Client: Which surface of the target does this nanobody cover?

Consultant: A patch of strands and adjoining loops on a thioesterase from Thermoprotei. Every structure and effect we discuss is a computed prediction, unconfirmed by experiment.

Client: The target sequence is: MAMPFEARYRVYWHHTDGAGIAHFSRILAIVEQAEEDFYASKGLLHVHGRLPRREVYASFLYPLRRGDEVLVRIWADEVRRRAVRYRFEILNLTAGRKAAEGHVVAVCVDSEGGELKAVECPQEFVEAWKEA

The starting nanobody is: QVQLVESGGGVVQAGGSLRLSCAASGSDFSIIGDAWYRQAPGNVRRLVAAILTSDGSINYEDSVRGRFTISRDNAENTVSLQMNSLKPEDTAIYYCNVLYSDRERSDSGFSWGQGTQVTVSS

Folding the sequences together gives this model.
């Protein structure tokens, strides 16, 4: 029933170090780009900047080189009252190898009064992730 | 597990044609994409052609564009590579590759064929 959100990207020079291989922090930025594109596809971009990340787990299994084409897949592992835990995969289509996988926990918050506090996630956010 | 059976390789003169075929079998999987890669002696394995299921997009390496055609038969779970106007530089071991999703776990994997030799003589 649920289908992962998929997005295709190319690895550019700015993702890579002097050896032409993506640094792990840039790999995580590709995951966040896919998450943002997911929210855009659901009309939920307004929530993205208000989702602190409680947890990121990543296994780096194969390099991403400049010019590689990648497919990023994300899907909900668990949709909680105040958070989502989603899994991700980065597939190096150029090499035919899985490059990275892991999960992210994003927390719904309200910044009223200048402080962040966990709140119930909006219904449309919950529904969007349950579809993924 | 997805298992792949490749066929169609061989020796052919320059200008000739070959058709490679790769049949996928296994239980409880969905195909995300199919591809052919090749590896010439002393070189790394390189993508030749790919089809993604999500949008049907097809990608070719520049050196084969217009000469090779990748196609998929969904009923047979078979991907084919029609290779026309073959050149000596097309000589390589050709590998079928399938990107699949495990329906129970939602995560994905790659499966590789054993490789089939294509030799183009001048």
């Amino acid at each position: 029933m649920a289908m992962p959100f998929e997005a295709r990207y190319r690895v550019y020079w700015h993702h890579t170090d002097g050896a032409g291989i993506a640094h792990f922090s840039r790999i995580l930025a590709i995951v966040e780009q896919a998450e943002e594109d997911f929210y855009a596809s659901k009309g939920l971009l307004h929530v993205h900047g208000r989702l602190p990340r409680r947890e990121v787990y990543a296994s780096f299994l194969y390099p991403l080189r400049r010019g590689d084409e990648v497919l990023v897949r994300i899907w909900a592992d668990e949709v909680r009252r105040r958070a989502v835990r989603y899994r991700f995969e980065i597939l190096n289509l150029t090499a035919g190898r899985k490059a990275a996988e892991g999960h992210v926990v994003a927390v719904c918050v309200d910044s009223e009064g200048g402080e962040l506090k966990a709140v119930e996630c909006p219904q449309e956010f919950v529904e969007a992730w349950k579809e993924a | 597990q997805v298992q792949l059976v490749e066929s169609g390789g061989g020796v052919v003169q320059a200008g000739g044609s070959l058709r490679l075929s790769c049949a996928a079998s296994g239980s409880d999987f969905s195909i995300i994409g199919d591809a052919w890669y090749r590896q010439a002696p002393g070189n790394v394995r390189r993508l030749v052609a790919a089809i993604l299921t999500s949008d049907g997009s097809i990608n070719y390496e520049d050196s084969v564009r217009g000469r090779f055609t990748i196609s998929r038969d969904n009923a047979e779970n078979t991907v084919s590579l029609q290779m026309n106007s073959l050149k000596p530089e097309d000589t390589a071991i050709y590998y079928c590759n399938v990107l699949y999703s495990d329906r129970e776990r939602s995560d994905s994997g790659f499966s590789w064929g054993q490789g089939t030799q294509v030799t183009v003589s001048s």

Numbering is sequential along each chain, with no antibody scheme. How do they meet?

Consultant: CDR3 residues L99 and F110 rest against target L91, while S106 and S108 hydrogen-bond to target R73, E89 and K98 between them. Framework Y37 and W112 meet the target around G96.

Client: What does S101P in CDR3 do?

Consultant: Predicted affinity is far lower, so the start remains the current lead. Serine only grazes target R73, yet the proline variant cannot be placed reliably. Proline may restrict the loop's shape.

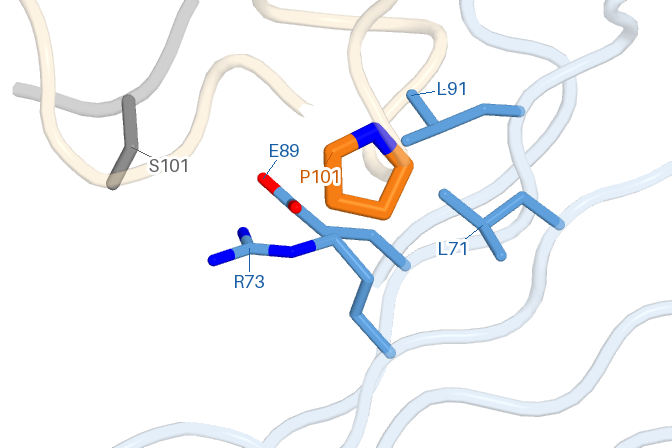
S101P near target R73, E89 and L91, with the old side chain gray, the new orange and target residues blue. In every panel, a dashed line is a polar contact in that particular model; the text counts only contacts that most of the models share.

Client: And S54R/S57A in CDR2?

Consultant: It outperforms the start in silico and becomes the current lead. Where serine hardly reached target E6, R54 forms a salt bridge, also lying against target M3 and hydrogen-bonding to the P4 backbone. A57 gives up a hydrogen bond to target R8. Arginine's gains plausibly outweigh that loss, though the mutations come together.

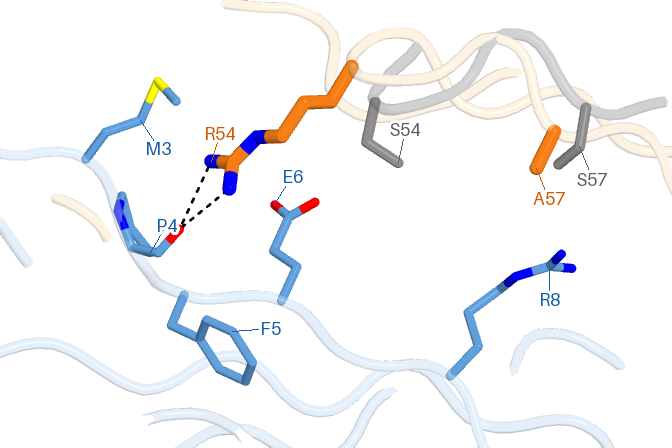
S54R/S57A beside target M3, P4, E6 and R8.

Client: What about N59D/F110L, spanning CDR2 and CDR3?

Consultant: The pair is predicted to destabilize the complex greatly, leaving no convincing pose. N59 only brushed target E69, whereas F110 covered target L91, G96 and R97. Losing that broad ring is a likely cause, but the aspartate could contribute.

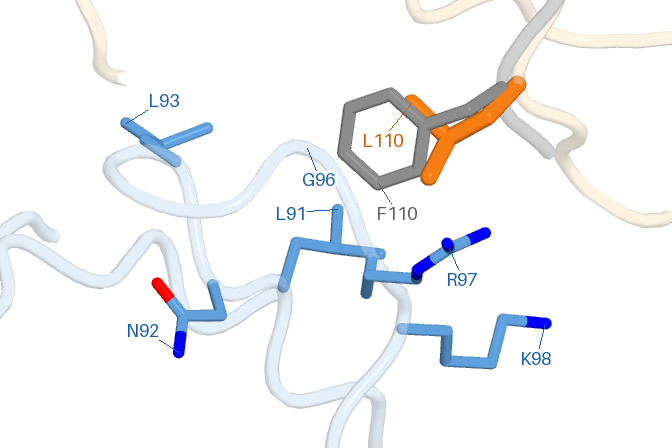
F110L with target L91, G96 and R97.

Client: How does S106D fare in CDR3?

Consultant: Predicted affinity is lower. Serine sat against target W75, its backbone bonded to target R73. Aspartate loses the bond and hardly reaches W75, perhaps because a charge sits poorly beside that ring. New contacts from binder S108 apparently cannot compensate.

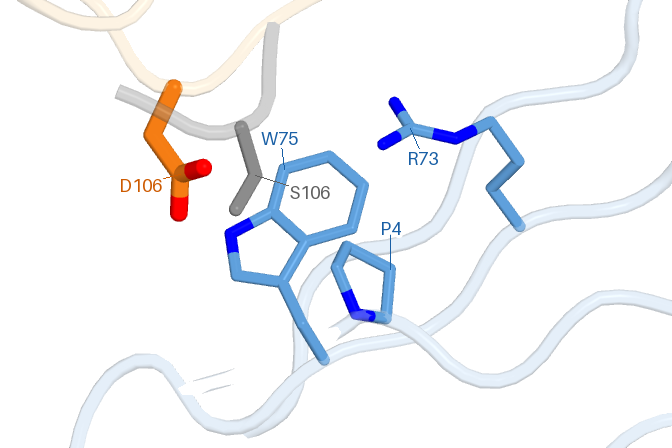
S106D near target R73 and W75.

Client: And D34M in CDR1?

Consultant: Predicted affinity is higher, and M34 joins the current lead. Neither residue touches the target steadily, so any effect seems indirect. Binder L47 gains a backbone hydrogen bond with target T94, while binder Y37 loses its contact with target A95 and its bond to G96.

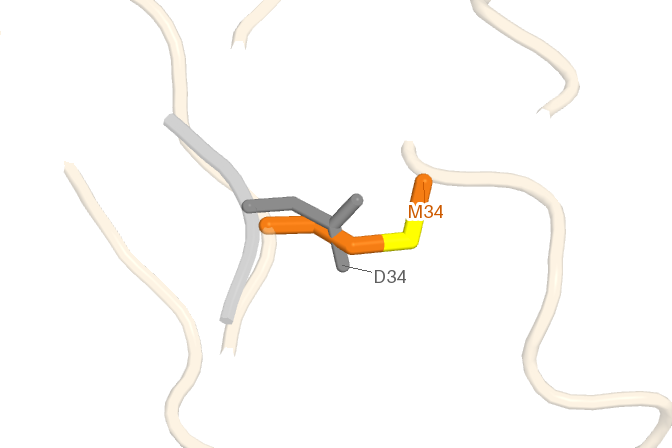
D34M, with no target residue close enough to draw.

Client: What happens with N59Y/R103Q, in CDR2 and CDR3?

Consultant: It underperforms badly in silico, with no dependable placement. N59 skimmed target R8 and E69, and R103 skimmed target M1. Such light contacts don't explain the drop, and neither mutation can be singled out.

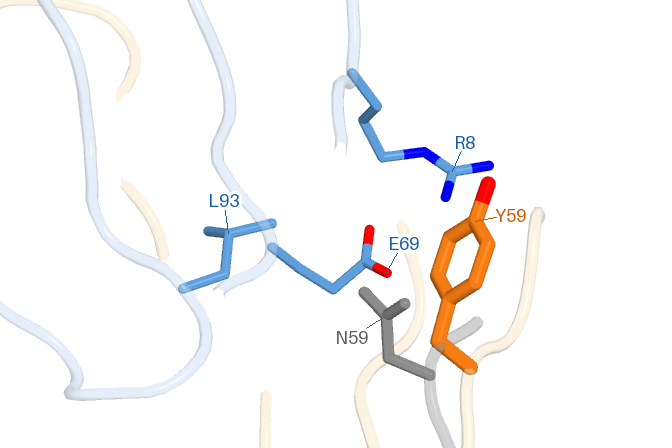
N59Y with target R8, E69 and L93.

Client: What about S101T/S108T in CDR3?

Consultant: This is predicted to destabilize the complex. Position 101 still just grazes target R73. T108 gains contacts with target R73 and L91 but loses its backbone bond to E89, and binder S106 loses its bond to R73. The added methyl groups may nudge the loop out of register.

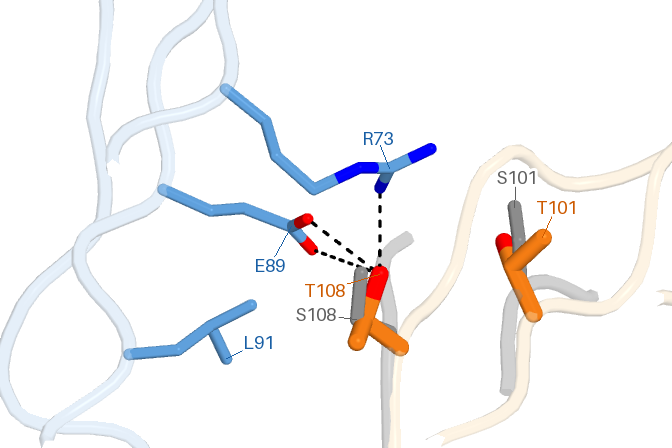
S101T/S108T beside target R73, E89 and L91.

Client: And R54D in CDR2?

Consultant: Predicted affinity falls, so arginine stays. The salt bridge to target E6 and the contacts with M3 and P4 disappear, and aspartate puts a negative charge near E6. That supports a contribution from R54 itself.

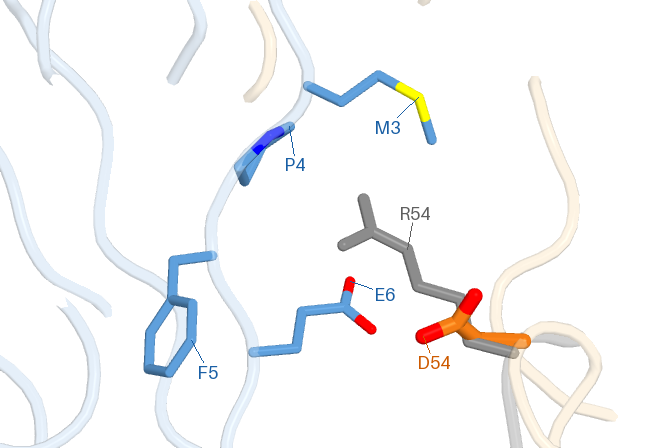
R54D near target M3, P4 and E6.

Client: What does R103S do in CDR3?

Consultant: Predicted affinity is essentially unchanged, and the current lead stands. A faint contact with target M1 goes. Binder D107 gains a salt bridge to target R87 but also nears target E101, effects that may cancel.

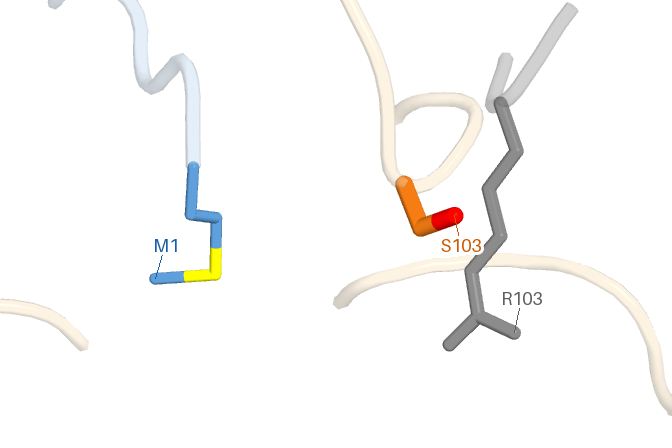
R103S beside target M1.

Client: And R103Y at the same position?

Consultant: Predicted affinity drops sharply. Tyrosine finds no steady contact, the binder shifts, and its S106 lets go of target R73 and W75. Since serine is tolerated, the bulky ring is a likelier culprit than the lost charge.

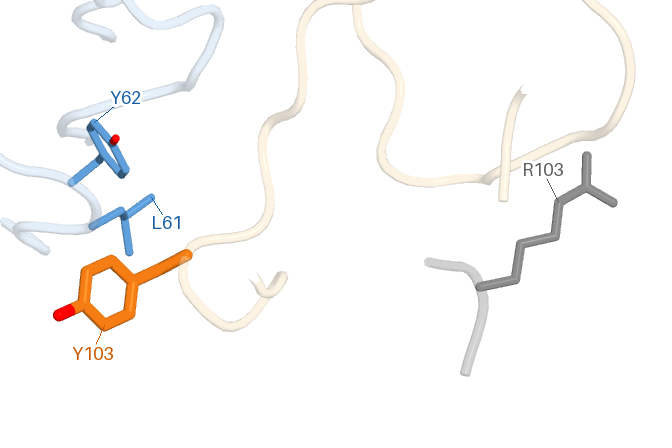
R103Y with target L61 and Y62.

Client: How does the round with I58Q in CDR2 go?

Consultant: It performs about the same in silico and isn't kept. Neither side chain engages the target consistently, which fits that indifference.

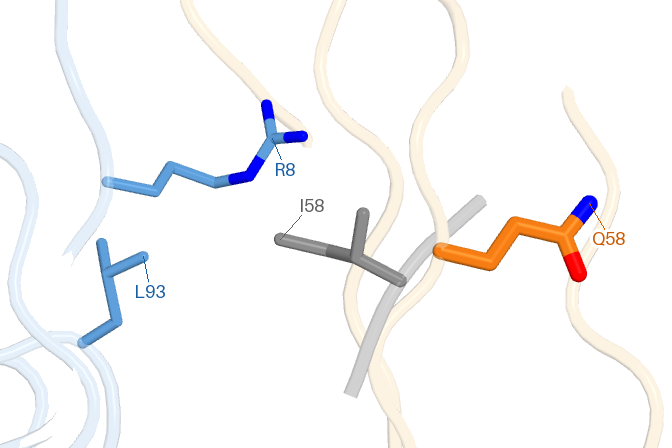
I58Q with target R8 and L93.

Client: What about D107E/F110E in CDR3?

Consultant: The complex is predicted to be much less stable, and no trustworthy pose emerges. D107 only brushed target R73, E89 and K98. Replacing F110 puts a charge where a ring covered target L91 and G96, probably a poor trade, although this round doesn't isolate it.

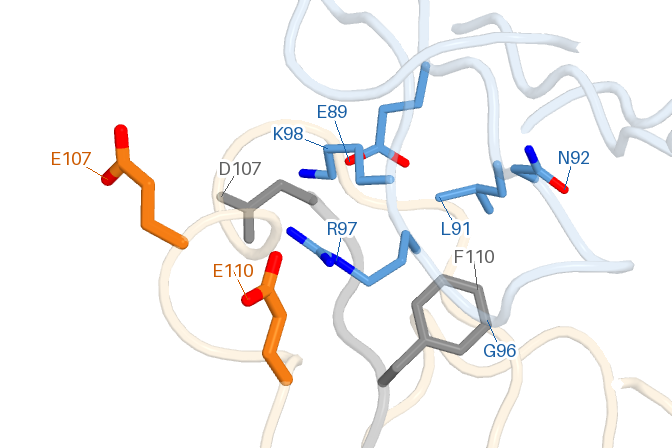
D107E/F110E near target E89, L91, G96, R97 and K98.

Client: And L99V, also in CDR3?

Consultant: It underperforms the current lead in silico. Leucine nestles against target L91, which the shorter valine scarcely reaches, suggesting weaker hydrophobic packing.

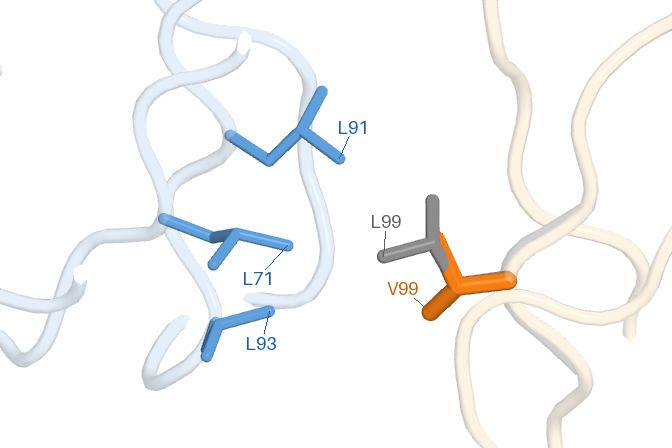
L99V facing target L71, L91 and L93.

Client: What about L99N?

Consultant: Predicted affinity is much lower, and the binder has no clear placement. Asparagine is near leucine's size, but its polar amide probably makes a poor partner for target L91.

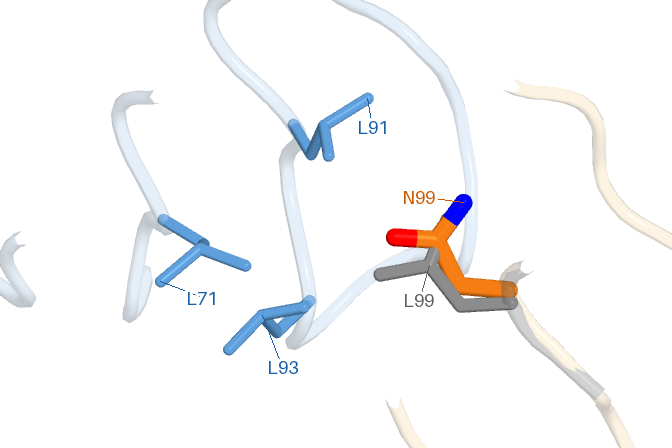
L99N beside target L71, L91 and L93.

Client: How does R54K/N59Y fare in CDR2?

Consultant: It falls far behind in silico. Lysine keeps none of arginine's contacts with target M3, P4 and E6. The binder sits differently, with Y59 moving from near target R8 and E69 onto L91, L93, G96 and R97. Both variants containing N59Y do badly, which casts suspicion on tyrosine without isolating it.

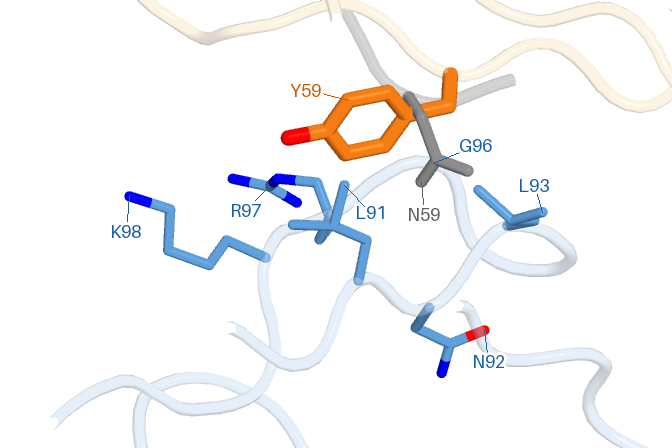
N59Y in the variant's pose, with target L91, L93, G96 and R97.

Client: And L99D in CDR3?

Consultant: It is predicted to destabilize the complex severely, with no credible pose. Where leucine met target L91, aspartate would presumably have to shed water without finding a partner for its charge.

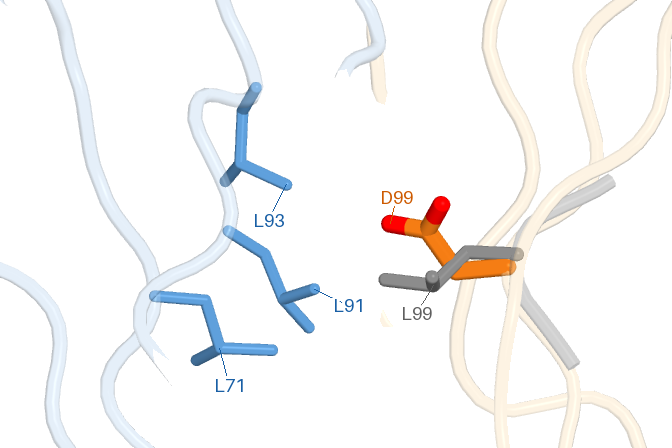
L99D near target L71, L91 and L93.

Client: What does L99W do?

Consultant: Predicted affinity is lower, so leucine stays. Tryptophan leans on target L93 instead of L91. Binder F110 gains contact with target K98, but S106 loses its bond to target R73, suggesting that the large ring displaces CDR3.

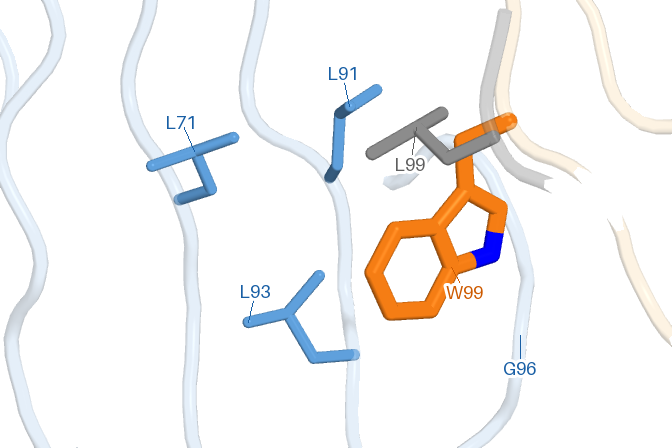
L99W with target L71, L91, L93 and G96.

Client: And L52F in CDR2?

Consultant: It is predicted to stabilize the complex and becomes the current lead. Phenylalanine keeps leucine's contact with target R8 and also reaches target L93, while binder S108 settles against target R73. The flat ring plausibly suits both the arginine's face and the nonpolar leucine.

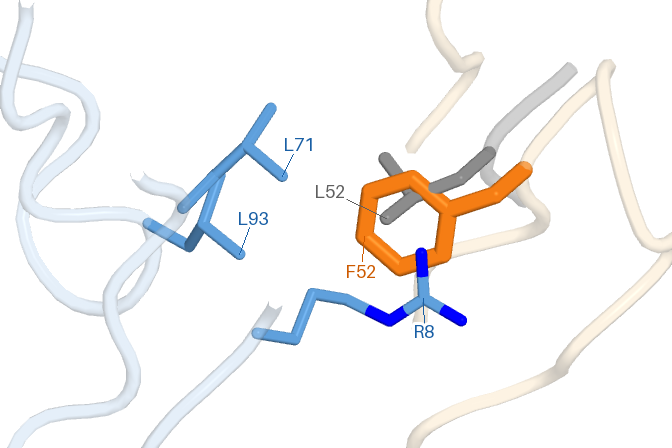
L52F beside target R8, L71 and L93.

Client: Which design is best overall?

Consultant: The one carrying D34M/L52F/S54R/S57A, which far outperforms the start in silico and has a confidently predicted interface. Its sequence is: QVQLVESGGGVVQAGGSLRLSCAASGSDFSIIGMAWYRQAPGNVRRLVAAIFTRDGAINYEDSVRGRFTISRDNAENTVSLQMNSLKPEDTAIYYCNVLYSDRERSDSGFSWGQGTQVTVSS

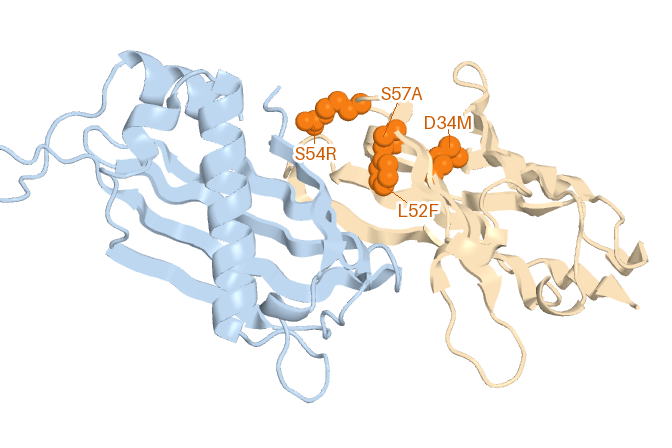
The whole final complex, target pale blue and binder pale orange, with side chains that differ from the start as orange spheres.

Client: So what does this target want from a binder?

Consultant: The predictions favor fitted nonpolar cover over target L91, L93 and G96: leucine at binder position 99, phenylalanine at 52 and probably at 110, supported by framework Y37, L47 and W112. Around that patch, they favor complementary charges, with binder R54 facing target E6 and binder D55 facing target R8. Small serines at 101, 106 and 108 maintain CDR3's hydrogen bonds to target R73 and E89, and methionine is preferred to aspartate at 34, apparently indirectly.

They disfavor polar, shorter or oversized residues at binder position 99, aspartate at 54 or 106, proline at 101 and tyrosine at 103. Replacing F110 or N59 also looks risky, though that evidence comes only from paired mutations.